# Changes to a minibinder against adenosylmethionine decarboxylase

The target was adenosylmethionine decarboxylase from Actinomycetota.

Target sequence: MRLYAMDAWVRRPAVLTDVGTLRTSMYAAAEAGGATVVGEEFFVFPNGAVTGVLVLAQSHLSIHTWPELSLANVDLLSYGELRGDVVLRVLEERLDVERMNVTCIERAVG

Starting binder sequence: SEERRFRAALRAAENLADVYQLVIRNPDFSERQIVSFARSMDAFIRIFNRFFRSYDGGDRDDLRDEFREALRRAERMNDRFKRRYGDIFRRYRQ

Co-folded model of the target and the binder:
Amino acid sequence: MRLYAMDAWVRRPAVLTDVGTLRTSMYAAAEAGGATVVGEEFFVFPNGAVTGVLVLAQSHLSIHTWPELSLANVDLLSYGELRGDVVLRVLEERLDVERMNVTCIERAVG
Amino acid sequence: SEERRFRAALRAAENLADVYQLVIRNPDFSERQIVSFARSMDAFIRIFNRFFRSYDGGDRDDLRDEFREALRRAERMNDRFKRRYGDIFRRYRQ
Repeated sequence: MRLYAMDAWVRRPAVLTDVGTLRTSMYAAAEAGGATVVGEEFFVFPNGAVTGVLVLAQSHLSIHTWPELSLANVDLLSYGELRGDVVLRVLEERLDVERMNVTCIERAVG
Repeated sequence: SEERRFRAALRAAENLADVYQLVIRNPDFSERQIVSFARSMDAFIRIFNRFFRSYDGGDRDDLRDEFREALRRAERMNDRFKRRYGDIFRRYRQ
């Protein structure tokens, strides 16, 4: 399995307070990576920041936004045939990411 | 179909505790990444609790017991995570 942590600085911070667009973007990314979504929660903080979480079969995808920094923190647990690289690439495209950093930790399963 | 969805959630919950350990053991995570993981885990625990409460598969007590154990383990790890990084959480209130 792989745990990805992506820090994404977006060109247009308005997207980071737009829960509808974030939700749609995360579902598109998960689908493109081959995931089945089995649960979700989205929450908007008083300052407009968003936490969005998708439970995937065996896995998860989440986003936490920091509008004041133009920053989205994404974490992705990837198992089996889930294409984690595809998931993150779709998010990069849909959120119009200007700059990003990805940390990947791999652990053997089994 | 409800059982299939519940089993998928169970596997996700079982893997969650290991995520906490991976994060705790990696010194390269930033404070915001730590906060983000904590918020993710809080949300997951809420989702898993909803699955547990809503599952009407009364003839699968073994599956429900497995889920309860996975959820309890995840809750314990979440508590440990928040205690370890308590100062960070106070600085990043939301």

All structures and outcomes described here were computed from models of the interface, not measured.

## The second helix and the target's sheet

Trial 1 made the changes Arg25Glu/Phe44Met/Ile47Val in the starting binder. Arg25, in the first helix, had no stable target contact. In the second, Phe44 lay against target Val53, Val55 and His60, and Ile47 against target Glu40, Glu41, Val53 and Val55. The predicted outcome was a gain in binding, and this variant became the current lead. Glu25 formed a salt bridge with target Arg107, Met44 kept the same partners, and Val47 retained only target Val55. Charge pairing and reduced bulk against the sheet may both have helped.

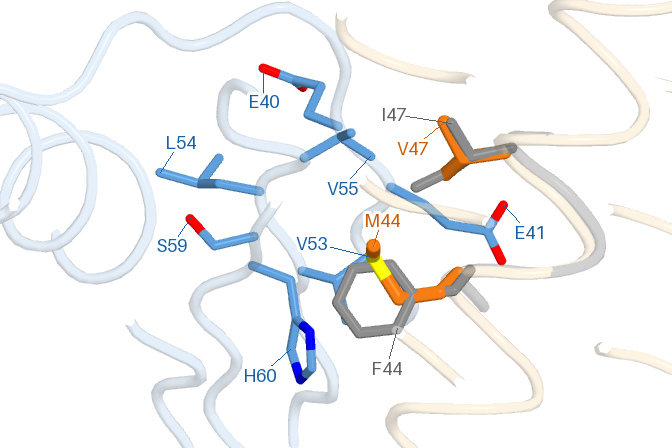
Phe44Met/Ile47Val near target Val53, Val55 and His60, with old side chains in gray, new ones in orange and target residues in blue. Only one of the repeated predictions is pictured each time, with dashes for its possible hydrogen bonds; only those that persist from model to model count as bonds in the text.

Trial 2 tested Glu25Trp/Val47Arg/Phe51Gln, replacing the salt bridge partner of target Arg107 and residues resting on target Val55 (Val47) and Val38 and Gly39 (Phe51). In simulations, the variant was predicted to bind far less favorably than the current lead. Trp25 and Gln51 found no lasting partners, and Arg47 only grazed the sheet. Losing both ionic and nonpolar contacts probably explained the drop.

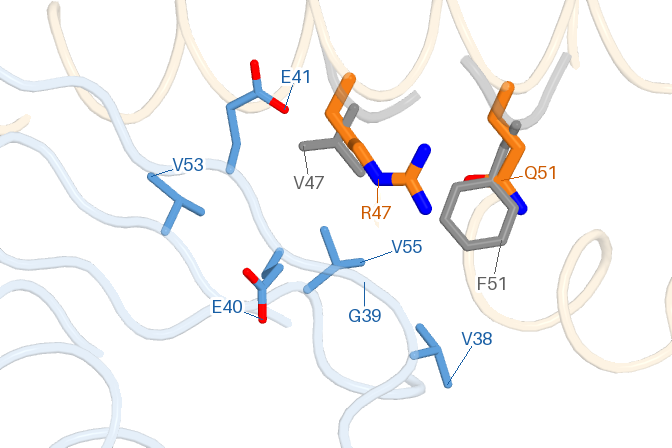
Val47Arg/Phe51Gln near target Val38, Gly39 and Val55.

Trial 3, Arg11Trp/Arg39Met, replaced arginines touching target Gln58 and Trp66, respectively. On this prediction, the pair would make binding weaker. Trp11 stayed against target Gln58, while Met39 shifted to target Phe45 and His64. These contacts did not explain the loss.

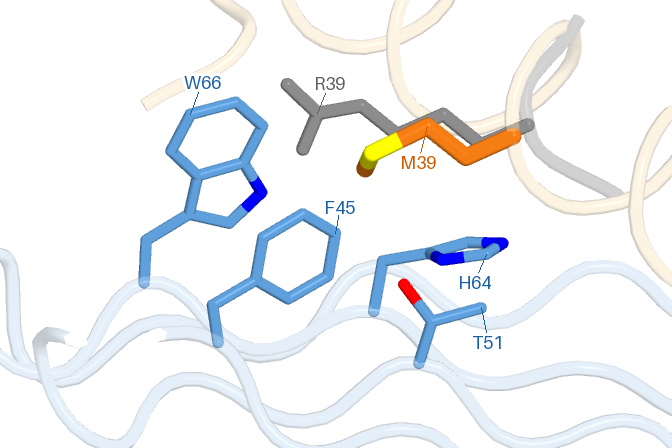
Arg39Met near target Phe45, His64 and Trp66.

Trial 4 introduced Ala8Gln/Gln21Glu/Met44Leu. Ala8 had met target Val38 and Ala57, Gln21 had brushed target Arg107, and Met44 had covered target Val53, Val55 and His60. The computed outcome was a gain in binding, and the variant became the current lead. Gln8 kept its neighbors and added a backbone-to-backbone hydrogen bond with target Gln58, while Glu21 made no stable contact. Leu44 sat against target Val53 and His60. The added bond or leucine's compact, helix-favoring shape could have contributed.

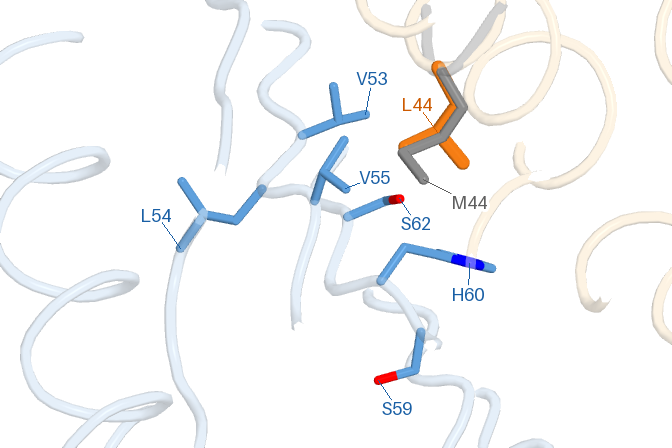
Met44Leu near target Val53, Val55 and His60.

## The polar patch around target Ser62

Trial 5 tested Leu22Arg/Ser40Thr/Arg46Gly. Leu22 had touched target Arg107, Ser40 had hydrogen-bonded to target Ser62, His64 and Asp75, and Arg46 had formed a salt bridge with target Glu41. The modelled variant bound about as favorably as the current lead, which was retained. Thr40 preserved the hydrogen bonds and pressed against target Ser62, perhaps offsetting the lost salt bridge and the like charge that Arg22 placed beside target Arg107.

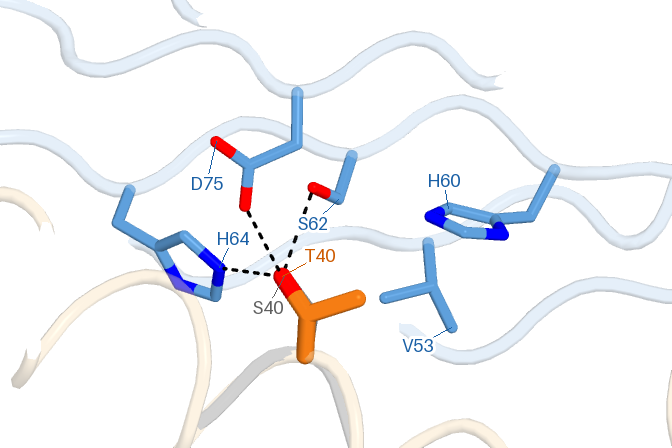
Ser40Thr near target Ser62, His64 and Asp75.

Trial 6, Leu22His/Ser40Tyr/Val47Ile, again replaced Leu22 and Ser40, along with a valine lying on target Gly39 and Val55. On this prediction, binding would be much weaker. His22 moved to target Met1, Leu3 and Ile105, and Ile47 reached target Glu40 and Glu41. Tyr40 exchanged the serine's hydrogen bonds for one to target His60. Its ring was probably too large for a site that accepted serine and threonine, although the other changes may have shared responsibility.

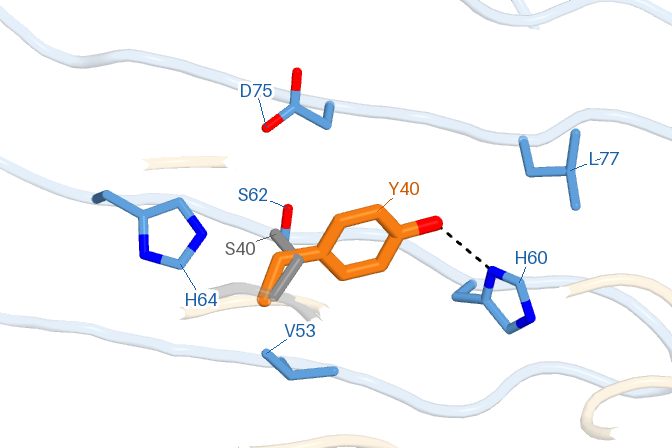
Ser40Tyr near target His60, Ser62, His64 and Asp75.

## Target Tyr79, Trp66 and Leu3

Trial 7 made Asn15Lys/Arg39Gln. Asn15 had hydrogen-bonded to target Tyr79 and the backbone of target Gln58, while Arg39 had touched target His64 and Trp66. The predicted outcome was no real change in binding, and the current lead stood. Lys15 kept its neighbors without the hydrogen bonds, and Gln39 retained target His64. Links gained elsewhere, from binder Glu25 to target Arg107 and binder Gln33 to target Thr103, may have compensated.

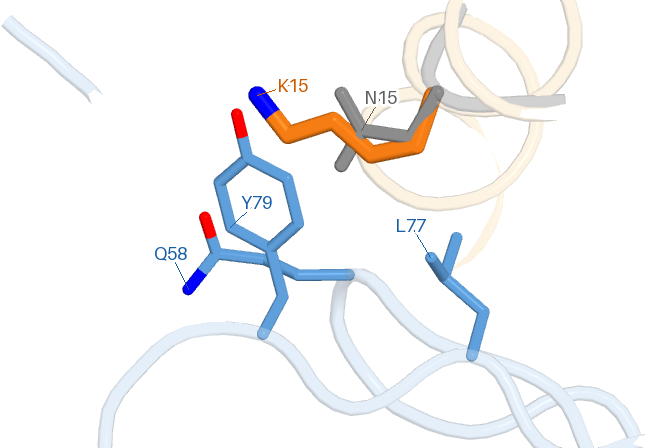
Asn15Lys near target Gln58 and Tyr79.

Trial 8 tested Arg11Gln/Arg32Ile/Gln94Phe. Arg11 had lain beside target Gln58, Arg32 beside target Trp66 and Leu69, and the terminal Gln94 beside target Trp66. In simulations, the variant roughly matched the current lead in predicted binding and did not replace it. Gln11 and Ile32 still met target Gln58 and Trp66, respectively, but Phe94 made only glancing contacts. These positions appeared tolerant.

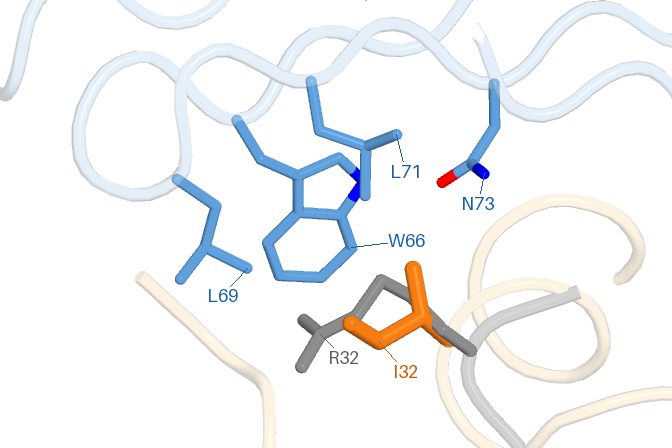
Arg32Ile near target Trp66 and Leu69.

Trial 9, Val19Ser/Val35Ile/Tyr92Arg, replaced a valine touching target Leu3 and Leu77, and residues 35 and 92, both against target Trp66. On this prediction, binding would be essentially no different, so the current lead was kept. Ser19 retained only target Leu77, Ile35 stayed on target Trp66, and Arg92 lost contact. The surrendered contacts probably contributed little.

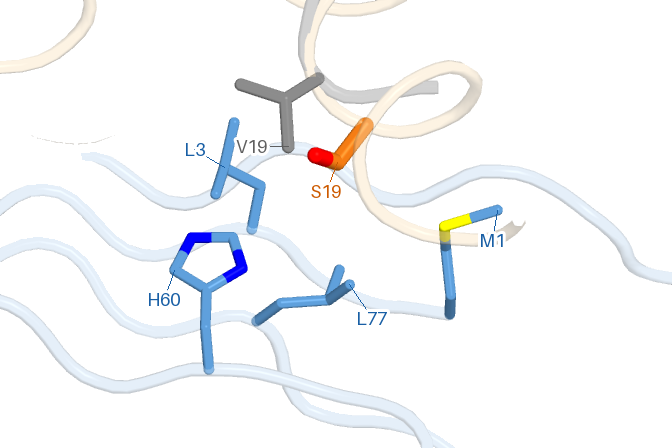
Val19Ser near target Leu3 and Leu77.

## The surface from target Val53 to His60

Trial 10 introduced Ala12Val/Leu44Ile/Val47Ile. Ala12 had met target Gln58 and Ser59, Leu44 target Val53 and His60, and Val47 target Gly39 and Val55. The computed outcome was a loss of binding. Val12 and Ile44 reached target Val55, and Ile47 added target Glu40 and Glu41, but binder Asn15 lost its hydrogen bond to the target Gln58 backbone. Crowding around target Val55 may have displaced the helices.

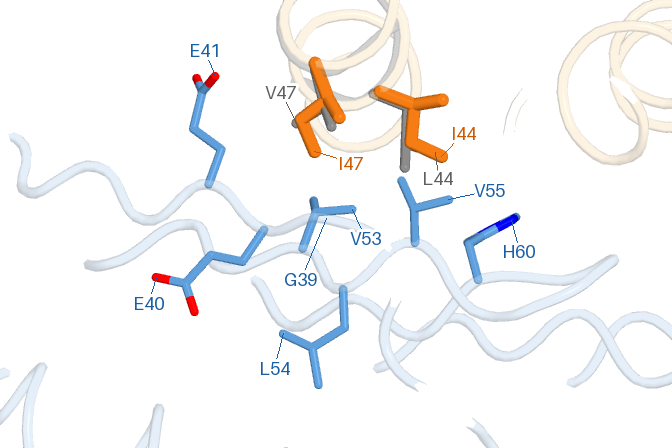
Val47Ile/Leu44Ile near target Glu40, Val53, Val55 and His60.

Trial 11 tested Val23Ala/Leu44His. Val23 had only skimmed target Leu3, whereas Leu44 sat against target Val53 and His60. In simulations, the variant was predicted to bind far less favorably than the current lead. Ala23 brushed target Ile105, and His44 kept the leucine's partners. A polar ring against valine was a plausible cause, though shrinking residue 23 could also have loosened the binder's fold.

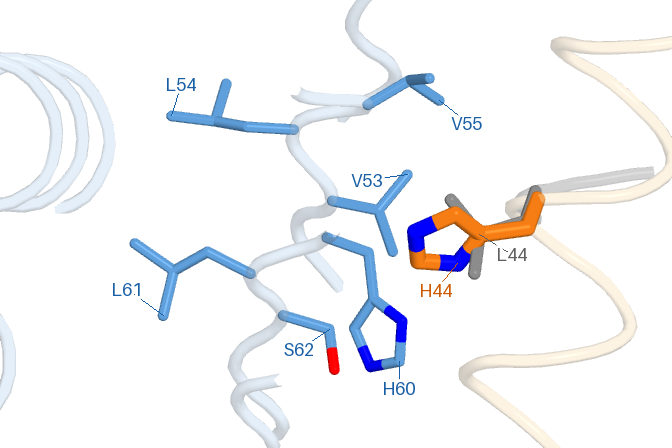
Leu44His near target Val53 and His60.

Trial 12 made Gln8Phe/Ala12Ile/Asn26Leu. Gln8 had touched target Val38 and Ala57 and bonded to the target Gln58 backbone, Ala12 had met target Gln58 and Ser59, and the loop residue Asn26 had touched target Ile105. On this prediction, binding would be much weaker. Phe8 lost the backbone bond and target Val38, Ile12 lost target Ser59, and Leu26 kept its partner. Added bulk probably hindered the first helix's approach to the target loop.

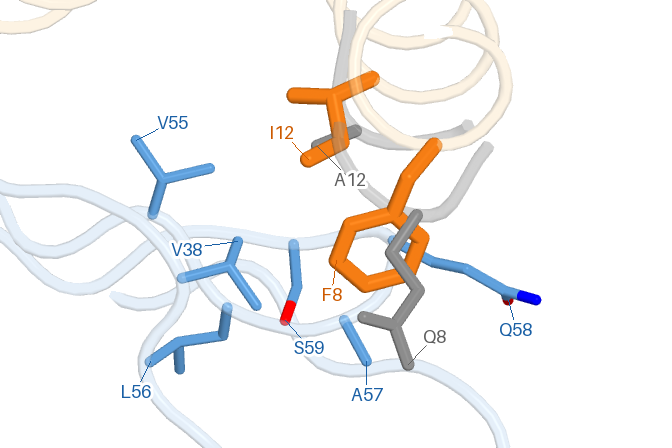
Gln8Phe/Ala12Ile near target Val38, Ala57, Gln58 and Ser59.

## The target's histidines and neighboring strands

Trial 13 tested Asn26Asp/Ser36Ala/Leu44Ile. Asn26 had touched target Ile105, Ser36 had hydrogen-bonded to target Asn73 and, through its backbone, target His64, and Leu44 had met target Val53 and His60. The predicted outcome was a loss of binding. Asp26 lost contact, Ala36 lacked the bond to target Asn73, and Ile44 again added target Val55. The missing hydroxyl and isoleucine's different branching were both possible causes.

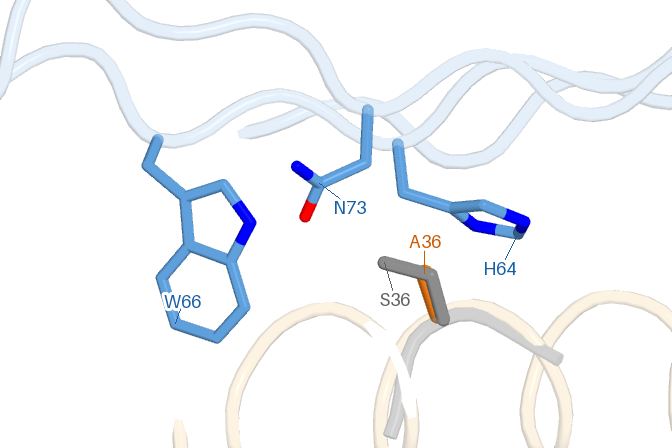
Ser36Ala near target His64 and Asn73.

Trial 14, Val35Thr/Phe37Tyr/Leu44Tyr, replaced residues touching target Trp66 (Val35), Leu3 and Asp75 (Phe37), and Val53 and His60 (Leu44). The modelled variant bound far less favorably than the current lead. Thr35 scarcely reached target Trp66, and Tyr37 lost target Leu3. Tyr44 added target Val55 and a hydrogen bond to the backbone of target Leu61, which apparently could not offset its bulk or the lost nonpolar contacts.

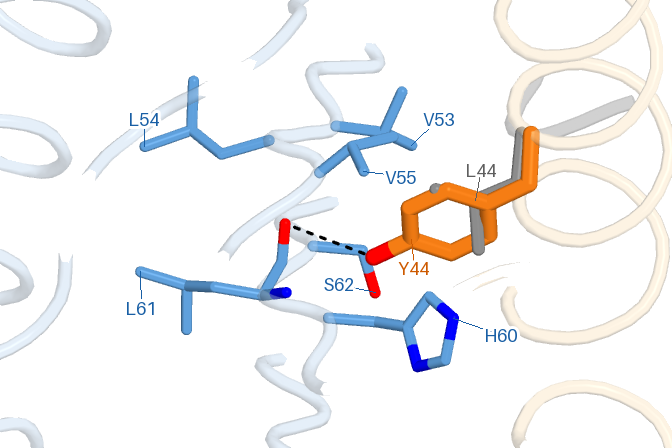
Leu44Tyr near target Val53, His60 and Leu61.

Trial 15 made Leu44Phe/Val47Ile/Tyr92Asn, restoring the starting residues over target Val53, Val55 and His60 and replacing a tyrosine beside target Trp66. On this prediction, binding would be much weaker. Phe44 and Ile47 touched more of the sheet, but Asn92 lost contact and binder Arg50 lost its hydrogen bond to the target Glu40 backbone. Since Tyr92 had seemed dispensable in trial 9, overfilling at 44 and 47 was the likelier cause.

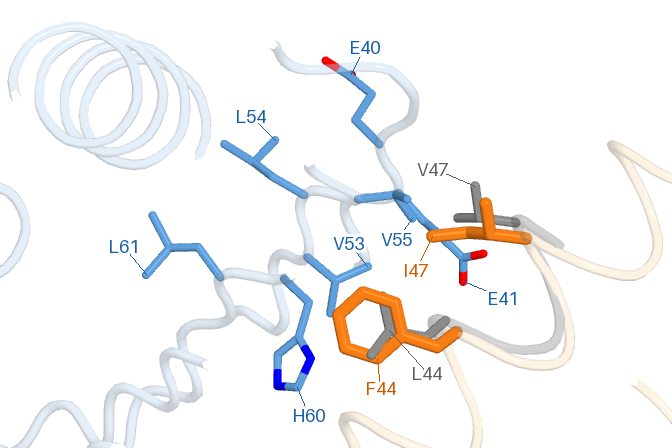
Val47Ile/Leu44Phe near target Glu40, Val53, Val55 and His60.

Trial 16 tested Val23Trp/Ser36Pro, replacing a marginal neighbor of target Leu3 and the serine bonded to target His64 and Asn73. The computed outcome was a large loss of binding. Trp23 settled against target Leu3, Pro36 lost the bond to target Asn73, and binder Arg32 left target Trp66 and Leu69. Proline may have distorted the second helix, or tryptophan may have crowded the fold.

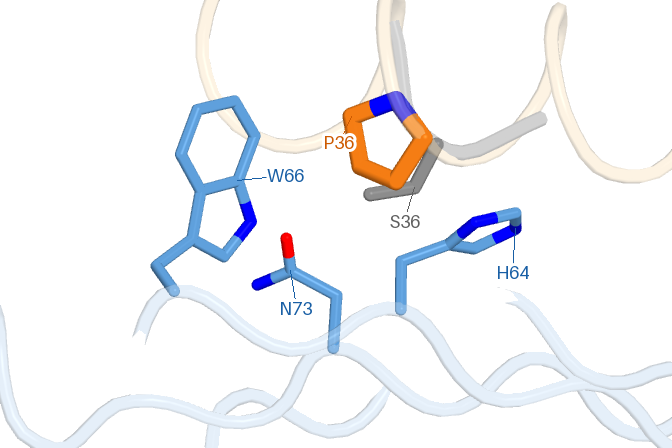
Ser36Pro near target His64, Trp66 and Asn73.

## The patch around target Phe43 and Thr51

Trial 17 introduced Ala43Leu/Phe51Ile. Binder Ala43 had touched only target Val53, and binder Phe51 target Val38. In simulations, the variant was predicted to bind more favorably than the current lead, and it took that design's place. Leu43 spread across target Glu41, Phe42, Phe43, Thr51 and Val53, whereas Ile51 hardly reached target Val38. Leucine probably filled space that alanine had left empty, outweighing the hydrogen bonds to target His64 lost by binder Ser36 and Ser40. Binder Arg39 also gained a bond to that histidine.

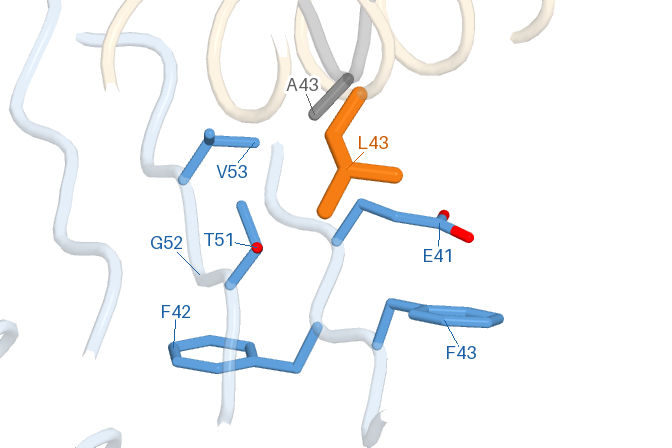
Ala43Leu near target Glu41, Phe42, Phe43, Thr51 and Val53.

Trial 18, Leu43Ala/Leu44Ile/Val47Ile, removed that leucine and replaced the residues over target Val53 and His60 (Leu44) and Gly39, Glu40, Glu41 and Val55 (Val47). On this prediction, binding would be weaker. Ala43 retained only target Val53, while Ile44 added target Val55 and Ile47 added target Val53. The result supported a role for Leu43 without isolating it, because both isoleucines had appeared in earlier predicted losses.

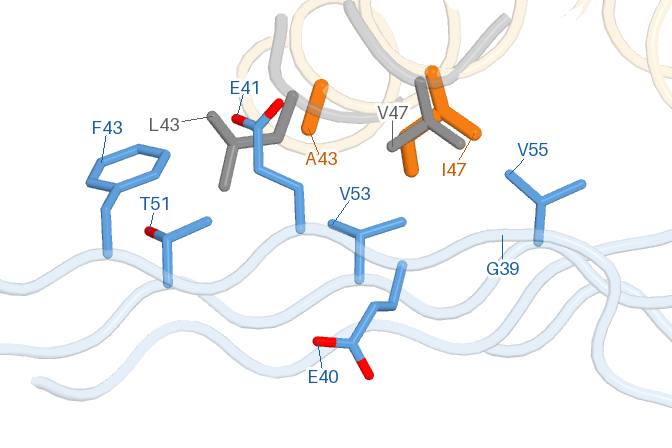
Val47Ile/Leu43Ala near target Glu41, Phe43, Thr51 and Val53.

## Target Ile105 and Arg107

Trial 19 tested Leu22Phe/Val35Ile, at residues touching target Arg107 and Trp66, respectively. The predicted outcome was a loss of binding. Phe22 added target Ile105 and Ile35 kept its partner, but binder Gln33 lost its hydrogen bond to target Asp7. Val35Ile had been tolerated in trial 9, so the larger ring at 22 was the likelier cause.

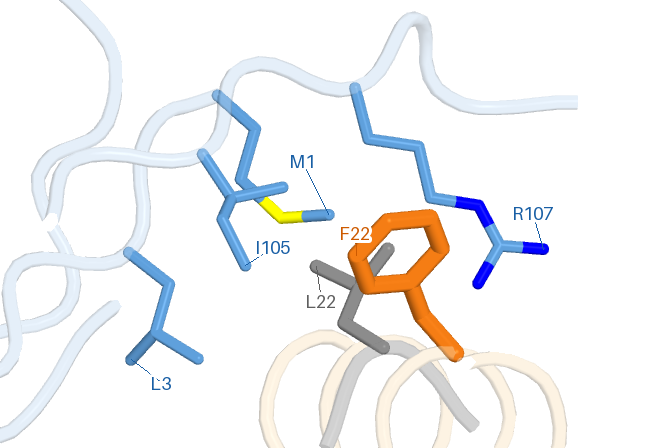
Leu22Phe near target Ile105 and Arg107.

## The resulting interface

The best design came from trial 17 and carried Ala8Gln/Gln21Glu/Arg25Glu/Ala43Leu/Phe44Leu/Ile47Val/Phe51Ile. It was predicted to bind far more favorably than the starting binder, with a confidently modelled interface in which Glu21, rather than Glu25, paired with target Arg107.

Final binder sequence: SEERRFRQALRAAENLADVYELVIENPDFSERQIVSFARSMDLLIRVFNRIFRSYDGGDRDDLRDEFREALRRAERMNDRFKRRYGDIFRRYRQ

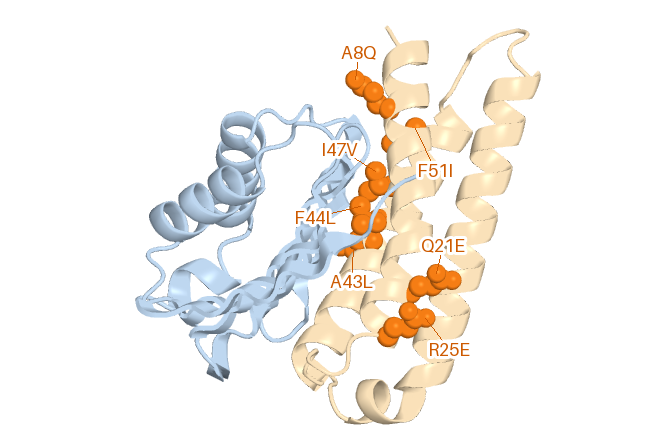
The whole final complex, with the target in pale blue, the binder in pale orange and side chains differing from the start as orange spheres.

Although changes were always tested in combination, the predictions favored moderately sized aliphatic residues on the second helix: leucine at binder position 43 over target Phe43 and Thr51, leucine at 44 against target Val53 and His60, and valine at 47 over target Val55. Around them, they favored small hydroxyl side chains at binder positions 36 and 40, facing target Asn73 and Ser62. On the first helix, they favored glutamine at 8 and alanine at 12 beside target Gln58, and a glutamate within reach of target Arg107. Binder positions 32, 92 and 94 near target Trp66 appeared tolerant.

The predictions argued against rings or isoleucine at binder position 44, isoleucine or arginine at 47, added bulk at 12, rings at 22 or 40, and proline at 36. Position 43 appeared to have room to fill, whereas larger side chains at 44 and 47 touched more of the target without improving predicted binding.